# Side-chain swaps in a nanobody designed against a recombinase family protein

Target, a recombinase family protein from Eubacteriales: METPVRIAIYTRVDTADQADIAFNFQERLLEAYAKKQGYEVVVSIRDIGNGLSCDRLGLNALLEISPHQVQGVLVKNVDRIGRDLIQVKNWIEQFETPGRKVLSMDDSMTFIRAIQRS

Starting nanobody (VHH): QVQLVESGGGLVQPGGSLRLSCAASGSTSSILIMGWYRQAPGEQRESVASMLLPYFPDYADSVKGRFTISRDNAKNTVALQMNSLKPEDTAVYYCHALSYSGGRIEHYWGQGTQVTVSS

This is the structural model for those sequences.
Amino acid sequence: METPVRIAIYTRVDTADQADIAFNFQERLLEAYAKKQGYEVVVSIRDIGNGLSCDRLGLNALLEISPHQVQGVLVKNVDRIGRDLIQVKNWIEQFETPGRKVLSMDDSMTFIRAIQRS
Amino acid sequence: QVQLVESGGGLVQPGGSLRLSCAASGSTSSILIMGWYRQAPGEQRESVASMLLPYFPDYADSVKGRFTISRDNAKNTVALQMNSLKPEDTAVYYCHALSYSGGRIEHYWGQGTQVTVSS
Repeated sequence: METPVRIAIYTRVDTADQADIAFNFQERLLEAYAKKQGYEVVVSIRDIGNGLSCDRLGLNALLEISPHQVQGVLVKNVDRIGRDLIQVKNWIEQFETPGRKVLSMDDSMTFIRAIQRS
Repeated sequence: QVQLVESGGGLVQPGGSLRLSCAASGSTSSILIMGWYRQAPGEQRESVASMLLPYFPDYADSVKGRFTISRDNAKNTVALQMNSLKPEDTAVYYCHALSYSGGRIEHYWGQGTQVTVSS
């Protein structure tokens, strides 16, 4: 019998102004997508920051969770992780251990996978 | 903001069992992970077991199948049931909590409880 894939959802907004509204919107989209894909959302992690550094508390908290506890993290698109390609690739490498994956609702992870080969 | 109180350590013969308990108090609603680390003399502190609250455990390879982390029905308490104890399990065991709220990560530690496995 297969168990559902357990995932975190991760959201980021640039500033604290109206952050709750923006977080709630992103979370609703991610939860609906996760349900459609058959993922179990077990934790929701939020960050406030402009994305220029991937040294953010929410991203760091995701790294503290074991791959046995959470098998993936779902984002709306890769720019929620960051806006610096090198830092984003480095963070994704740290998170993606055997049995754990970064997932995006859009095609941005497909793009990241393509440039990881070059 | 979070206080951790451990209990349950002691001296036990090889093959025996002990149960550690850790109660958290204070600003506990933001705790994401609770668990146990251990440190033997001259060694680095190492993770033993953790729980992504409220239900998702993980274990170090050296203790899988022998130790069980559980959440007590009393809120903000985790227990570590340690069975089939070996001399290699001798260490000070520390309760650990990782708190995440509002973009802030905090790590909290208990004072430690000695577990000694010896004939």

The site on the target combined strand residues (Arg6, Val43 and Ile45 to Asp47), a helical stretch from Leu57 to Glu64, and loop residues including Val42 and Ile65 to Val70. The binder's CDR3 lay against the helix and neighbouring strand, while CDR1 and CDR2 mainly met the loops. Residues are numbered sequentially along each chain, not by an antibody scheme.

Every structure and binding outcome described here was computed, not measured. Each candidate was made from, and compared with, the best design so far.

## The helix and the loops around target Gln69

The first candidate combined I33R in CDR1, where isoleucine had packed against target Ile65, with I105W in CDR3, where isoleucine had touched target Leu57, Asn60 and Ala61. Together the changes decreased predicted affinity. No reliable pose emerged, so the effects of the two larger side chains could not be traced.

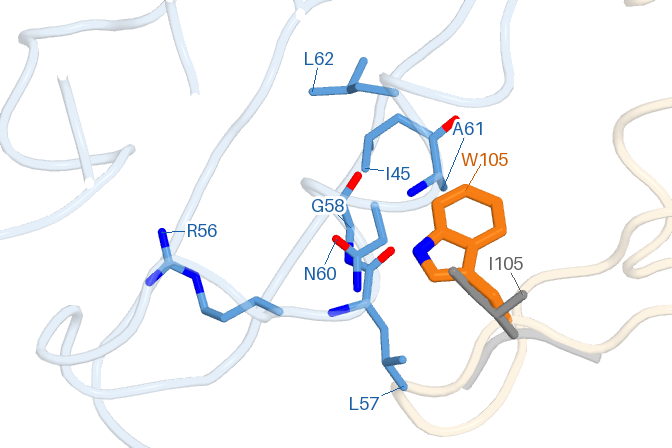
I105W overlaid on the earlier pose near target Leu57, Asn60 and Ala61, with the old side chain gray, the new one orange and target residues blue. Throughout, dashed lines are the polar contacts of just the one model drawn; the text goes by what most predictions agree on, which may be fewer bonds.

Y55R and F56I were made together in CDR2. Binder Tyr55 had no steady contact, while Phe56 rested on target Arg6 and Val42 and made a backbone hydrogen bond to Gln69. The target was predicted to find this candidate a far tighter partner, and both swaps were carried forward. Arg55 formed a salt bridge with target Glu40, and Ile56 kept the earlier contacts while adding packing against target Gln69. Charge pairing and a more compact side chain may both have helped.

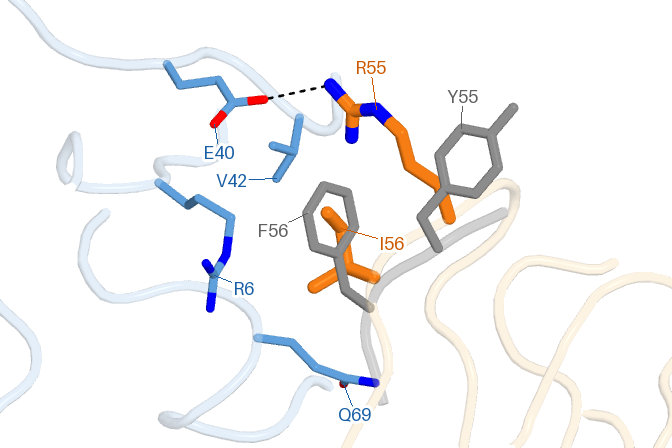
Y55R and F56I with target Arg6, Glu40, Val42 and Gln69.

L52K replaced a leucine lying against target Ile65 and Gln69, and the accompanying D58R replaced an aspartate hydrogen-bonded to target Ser66 and His68. The pair strongly disfavored modelled binding. The binder could not be placed with confidence; charging a greasy contact and reversing the charge of a hydrogen-bond acceptor were both plausible causes.

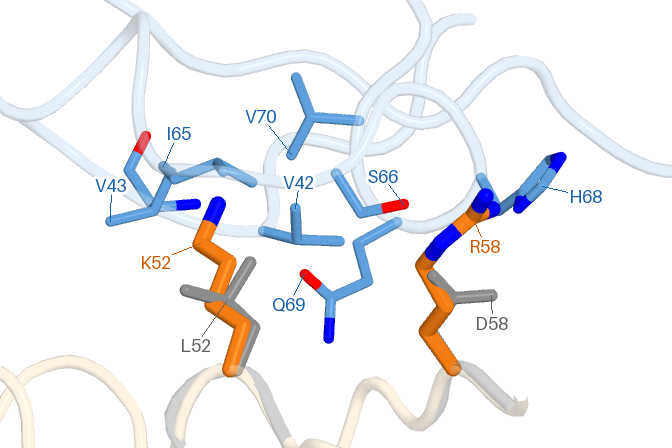
L52K and D58R overlaid on the earlier pose near target Ile65, Ser66, His68 and Gln69.

I33R was next made alone, at the binder's contact with target Ile65. With the best design so far as the baseline, it greatly lowered predicted affinity. Arg33 hydrogen-bonded to the backbone of target Glu64, and binder His107 gained a bond to the same residue, but these apparently did not repay the lost nonpolar packing.

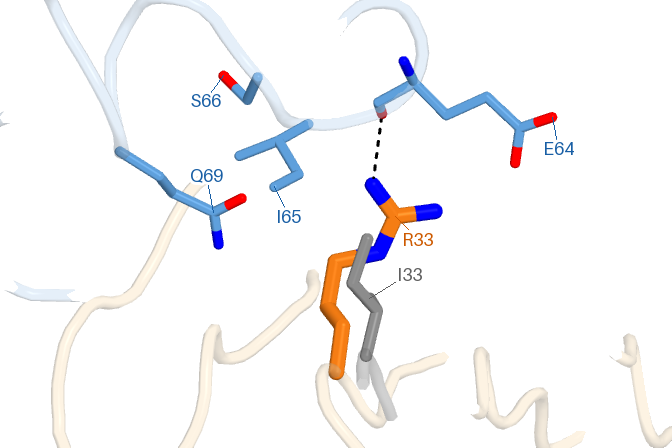
I33R with target Glu64, Ile65, Ser66 and Gln69.

L52F put an aromatic ring where leucine had met target Ile65 and Gln69. It amounted to a large downgrade in computed binding. No dependable pose was found, suggesting that hydrophobicity alone was insufficient and the ring may have been too bulky.

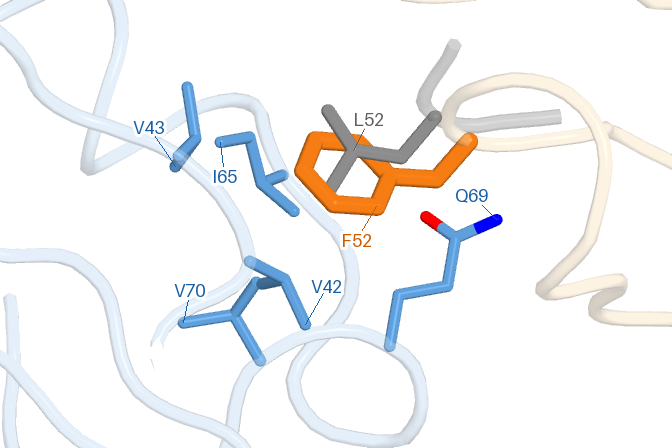
L52F with target Val43, Ile65 and Gln69.

## The rim at target Leu57 and the CDR2 face

G103V added a side chain to a CDR3 position that only grazed target Leu57. Predicted binding went up, and the swap was retained. Val103 still only brushed that leucine, and binder Leu32 lost its packing against target Ile65, so the contacts did not explain the gain.

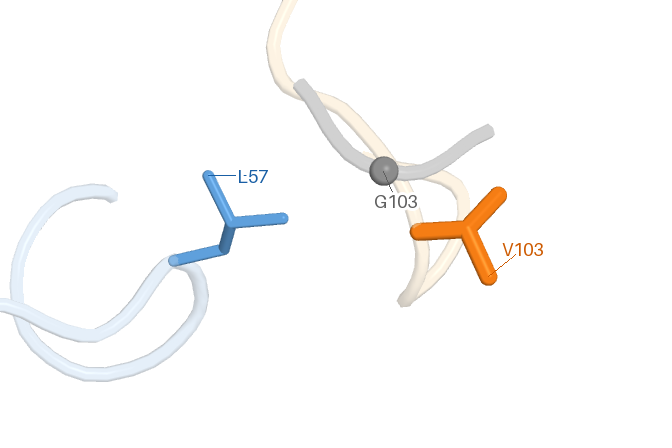
G103V with target Leu57.

S50I replaced a CDR2 serine that hydrogen-bonded to target Gln69. The change decreased the binder's expected affinity. Ile50 made a backbone hydrogen bond to that glutamine, but the small polar hydroxyl probably suited this spot better than a branched hydrocarbon.

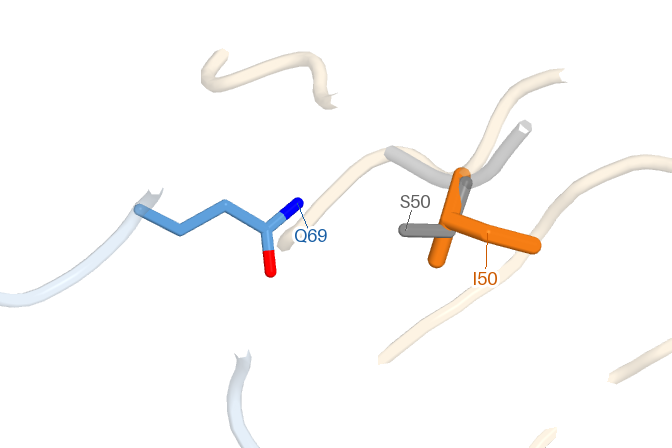
S50I with target Gln69.

L52I moved the branch point of the side chain touching target Ile65 and Gln69. The modelled result was a far looser partner for the target. Ile52 kept only the Gln69 contact, and binder Ile33 also came away from target Ile65. Leucine's particular shape appeared necessary to cover that hydrophobic residue.

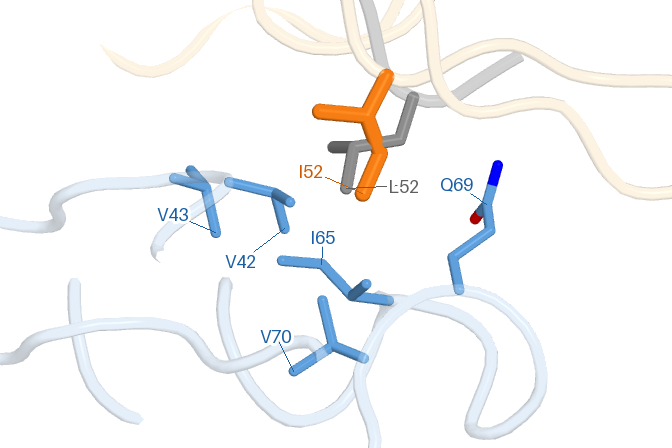
L52I with target Val43, Ile65 and Gln69.

## The strand surface and adjoining loops

L52H was paired with Y100M. Binder Leu52 had touched target Ile65 and Gln69. Tyr100, in CDR3, had packed against target Ile45, Leu57, Gly58 and Ala61, with hydrogen bonds to Asp47 and the backbones of Arg46 and Gly58. The combination strongly disfavored predicted binding. It gave no trustworthy pose, and either the more polar histidine or the loss of the phenol could have been responsible.

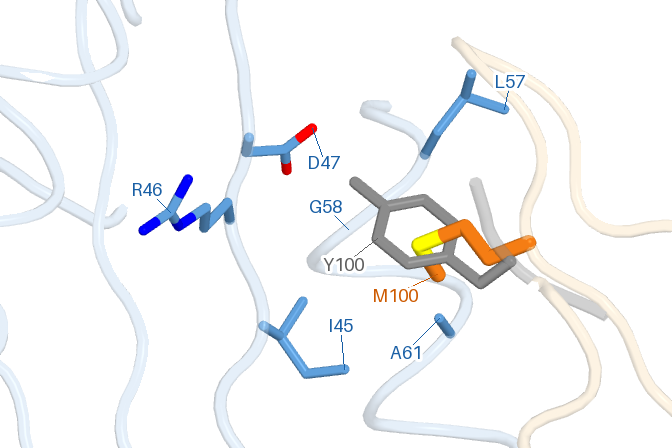
Y100M overlaid on the earlier pose near target Ile45, Arg46, Asp47 and Leu57.

I56S placed a small polar residue where isoleucine had packed against target Arg6, Val42 and Gln69. Relative to the best design so far, it sharply lowered computed affinity. Ser56 held on to target Gln69, backbone hydrogen bond included, but lost the other two contacts, implying that this position needed nonpolar bulk.

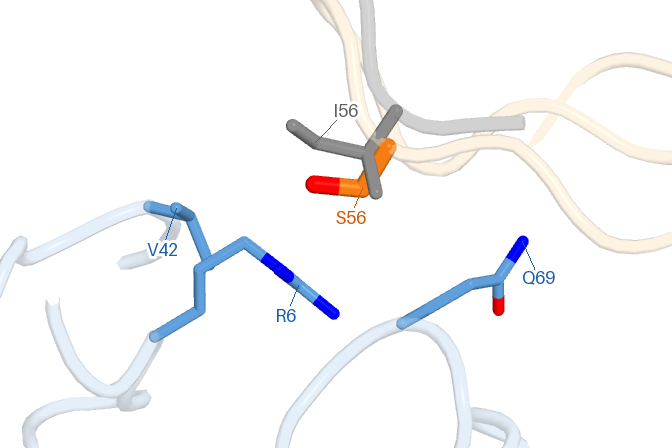
I56S with target Arg6, Val42 and Gln69.

Y100H substituted a smaller ring for the tyrosine bridging the target's strand and helix. This was a major downgrade to predicted binding. His100 kept most of the packing and the bond to the backbone of target Arg46, but no longer engaged Asp47 or Gly58. Tyrosine's length and hydroxyl were probably needed to complete that network.

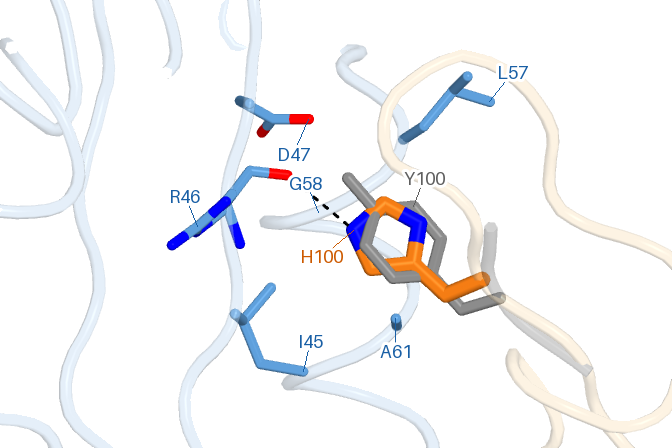
Y100H with target Ile45, Arg46, Asp47, Leu57, Gly58 and Ala61.

L32V and G102K altered two peripheral binder residues: Leu32 had skimmed target Val43 and Ile45, and Gly102 target Arg46 and Leu57. Modelled binding went down steeply. Val32 had no consistent contact, Lys102 only brushed target Leu57, and binder Tyr100 lost its hydrogen bonds to target Asp47 and Gly58. One or both swaps may have acted indirectly by unsettling the tyrosine.

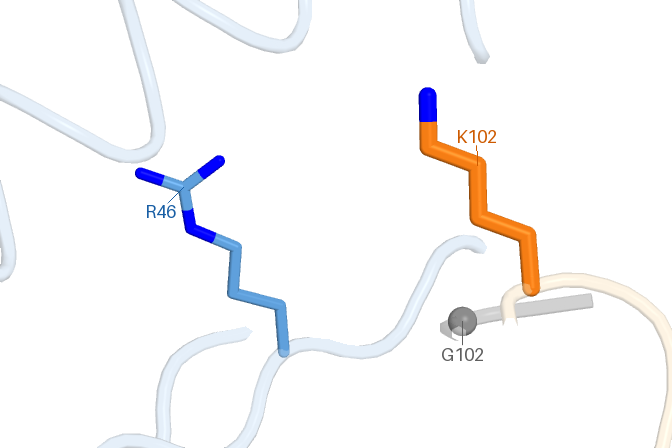
G102K with target Arg46.

P57G and D58S came together in CDR2. The proline had lightly touched target Gln69, whereas the aspartate had packed against target Ser66, His68 and Gln69 and hydrogen-bonded to the first two. The changes greatly decreased predicted affinity. Ser58 still bonded to target Ser66 and touched Gln69, but lost His68. That loss, the added flexibility of glycine, or both could have accounted for the result.

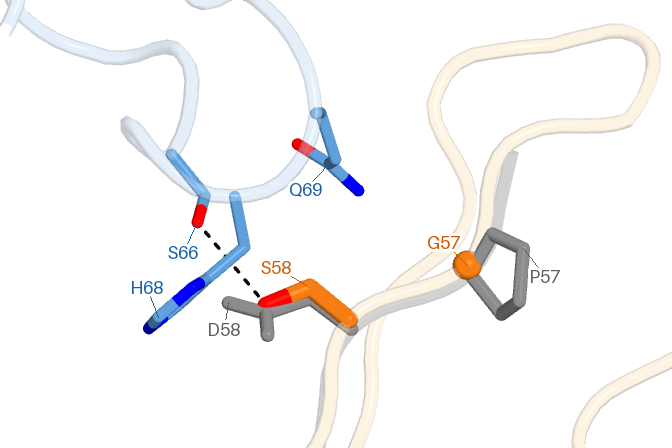
P57G and D58S with target Ser66, His68 and Gln69.

## The helix face and the patch at target Val42

I105L exchanged isomers at the CDR3 contact with target Leu57, Asn60 and Ala61. The target was expected to find this binder a tighter partner, and the swap was kept. Leu105 touched only target Asn60 and Ala61. It may have sat more comfortably on the helix, although the contacts alone did not show why.

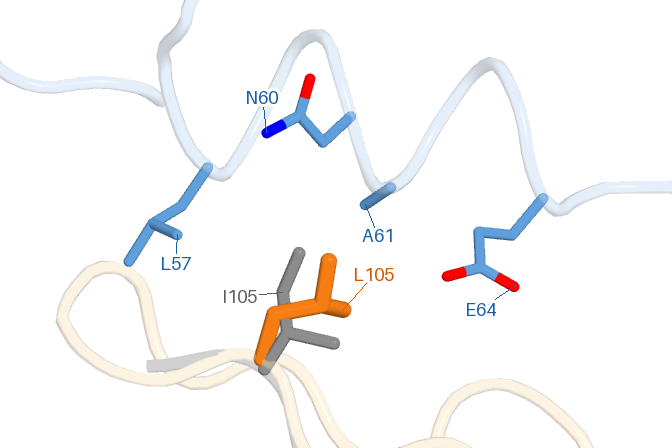
I105L with target Leu57, Asn60, Ala61 and Glu64.

I56L made the same exchange beside target Arg6, Val42 and Gln69. Its influence on predicted binding was about neutral, and isoleucine stayed. Leu56 lost packing against target Gln69 but preserved the backbone bond and the Arg6 and Val42 contacts, which seemed to matter more. Binder Leu32 also regained target Ile65.

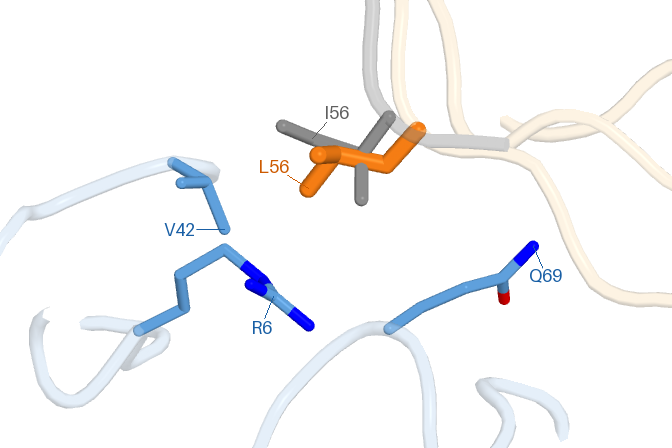
I56L with target Arg6, Val42 and Gln69.

I56V shortened the side chain on that same patch by one carbon. It kept computed affinity near baseline and was not adopted. Val56 reproduced the contacts of isoleucine, suggesting that the patch accepted several branched aliphatic shapes.

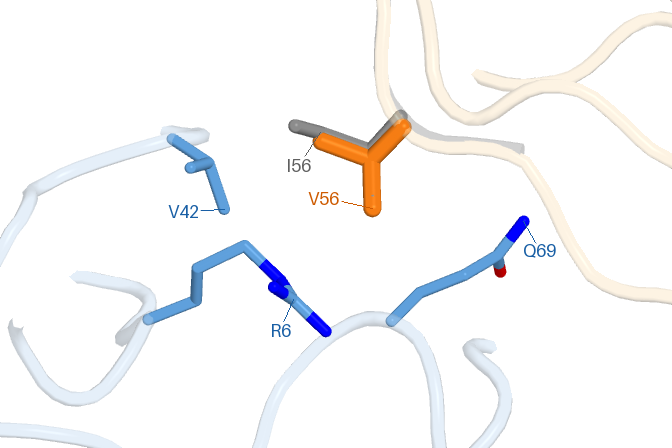
I56V with target Arg6, Val42 and Gln69.

Y100E replaced the tyrosine spanning the target's strand and helix, while V103I enlarged a residue in glancing contact with target Leu57. The pair was a downgrade to modelled binding. Glu100 touched only target Leu57 and Ala61, without hydrogen bonds, and Ile103 remained marginal. Binder Leu32 shifted from target Ile45 to Ile65, and binder His107 lost a bond to target Glu64. Removal of the tyrosine was the likelier cause, though it was not isolated here.

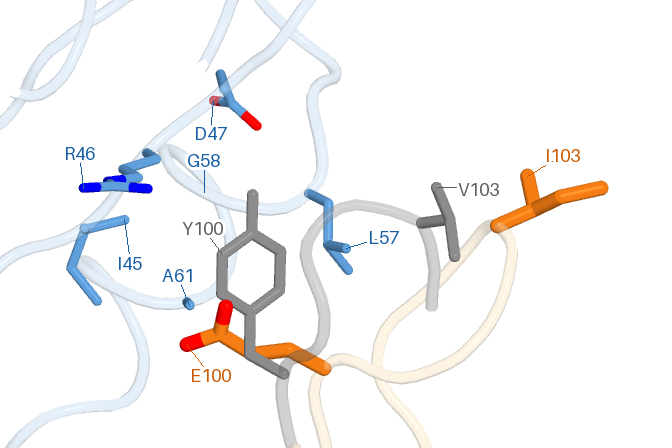
Y100E and V103I with target Ile45, Asp47, Leu57 and Ala61.

L32P, at a contact with target Ile45, was combined with the reversion L105I, beside target Asn60 and Ala61. Predicted binding fell markedly, and the pose was uncertain. The reversion undid an earlier gain, and proline may additionally have distorted the CDR1 backbone.

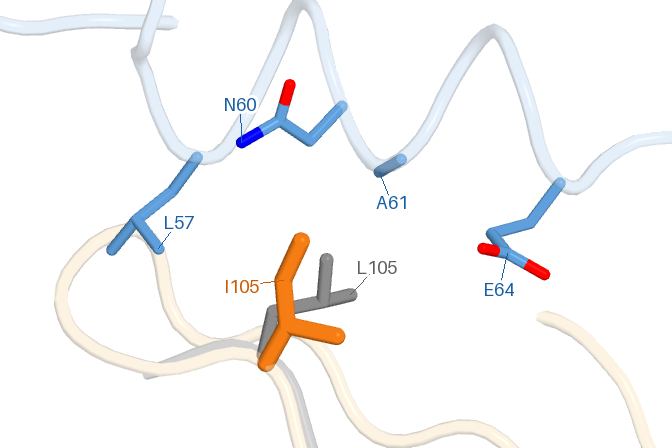
L105I with target Leu57, Asn60, Ala61 and Glu64.

L105P introduced proline where leucine had rested on target Asn60 and Ala61. The change decreased expected affinity. Pro105 kept both contacts and added target Leu57, but binder Tyr100 lost its bonds to target Asp47 and Gly58. The constrained backbone may have shifted CDR3 at the tyrosine's expense.

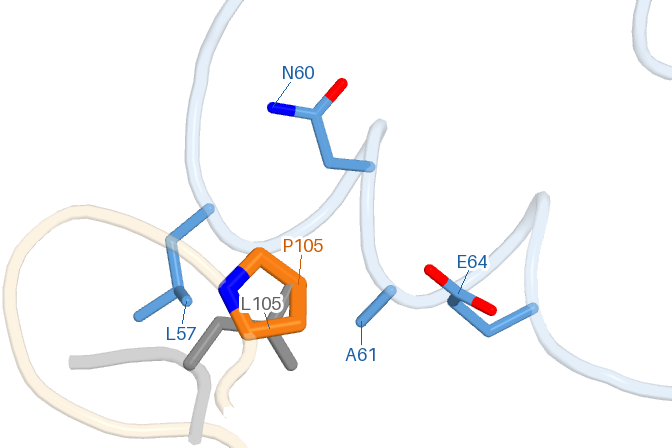
L105P with target Leu57, Asn60, Ala61 and Glu64.

## The whole interface

The best design overall carried Y55R, F56I, G103V and I105L. It had a confidently modelled interface and was predicted to bind far better than the starting nanobody.

Final sequence: QVQLVESGGGLVQPGGSLRLSCAASGSTSSILIMGWYRQAPGEQRESVASMLLPRIPDYADSVKGRFTISRDNAKNTVALQMNSLKPEDTAVYYCHALSYSGVRLEHYWGQGTQVTVSS

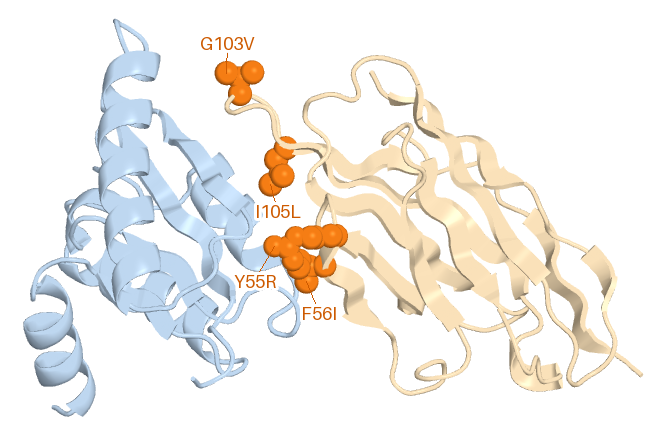
The final complex, with the target pale blue, the binder pale orange and side chains that differ from the start as orange spheres.

The predictions favored a binder with tyrosine at position 100, joining the target's strand and helix through packing and hydrogen bonds, and with Leu52 and Ile33 covering target Ile65. Binder position 56 suited isoleucine, leucine or valine against target Arg6 and Val42. Leucine was preferred at 105, and valine over glycine at 103. The favored polar contacts were Ser50 with target Gln69, Arg55 with target Glu40, and Asp58 with target Ser66 and His68, although positions 55 and 58 were never changed alone.

The predictions disfavored reshaping binder Leu52, even conservatively, and placing arginine at 33, isoleucine at 50, serine at 56 or proline at 105. They also argued against replacing Tyr100, or making swaps elsewhere that cost it its hydrogen bonds to target Asp47 and Gly58.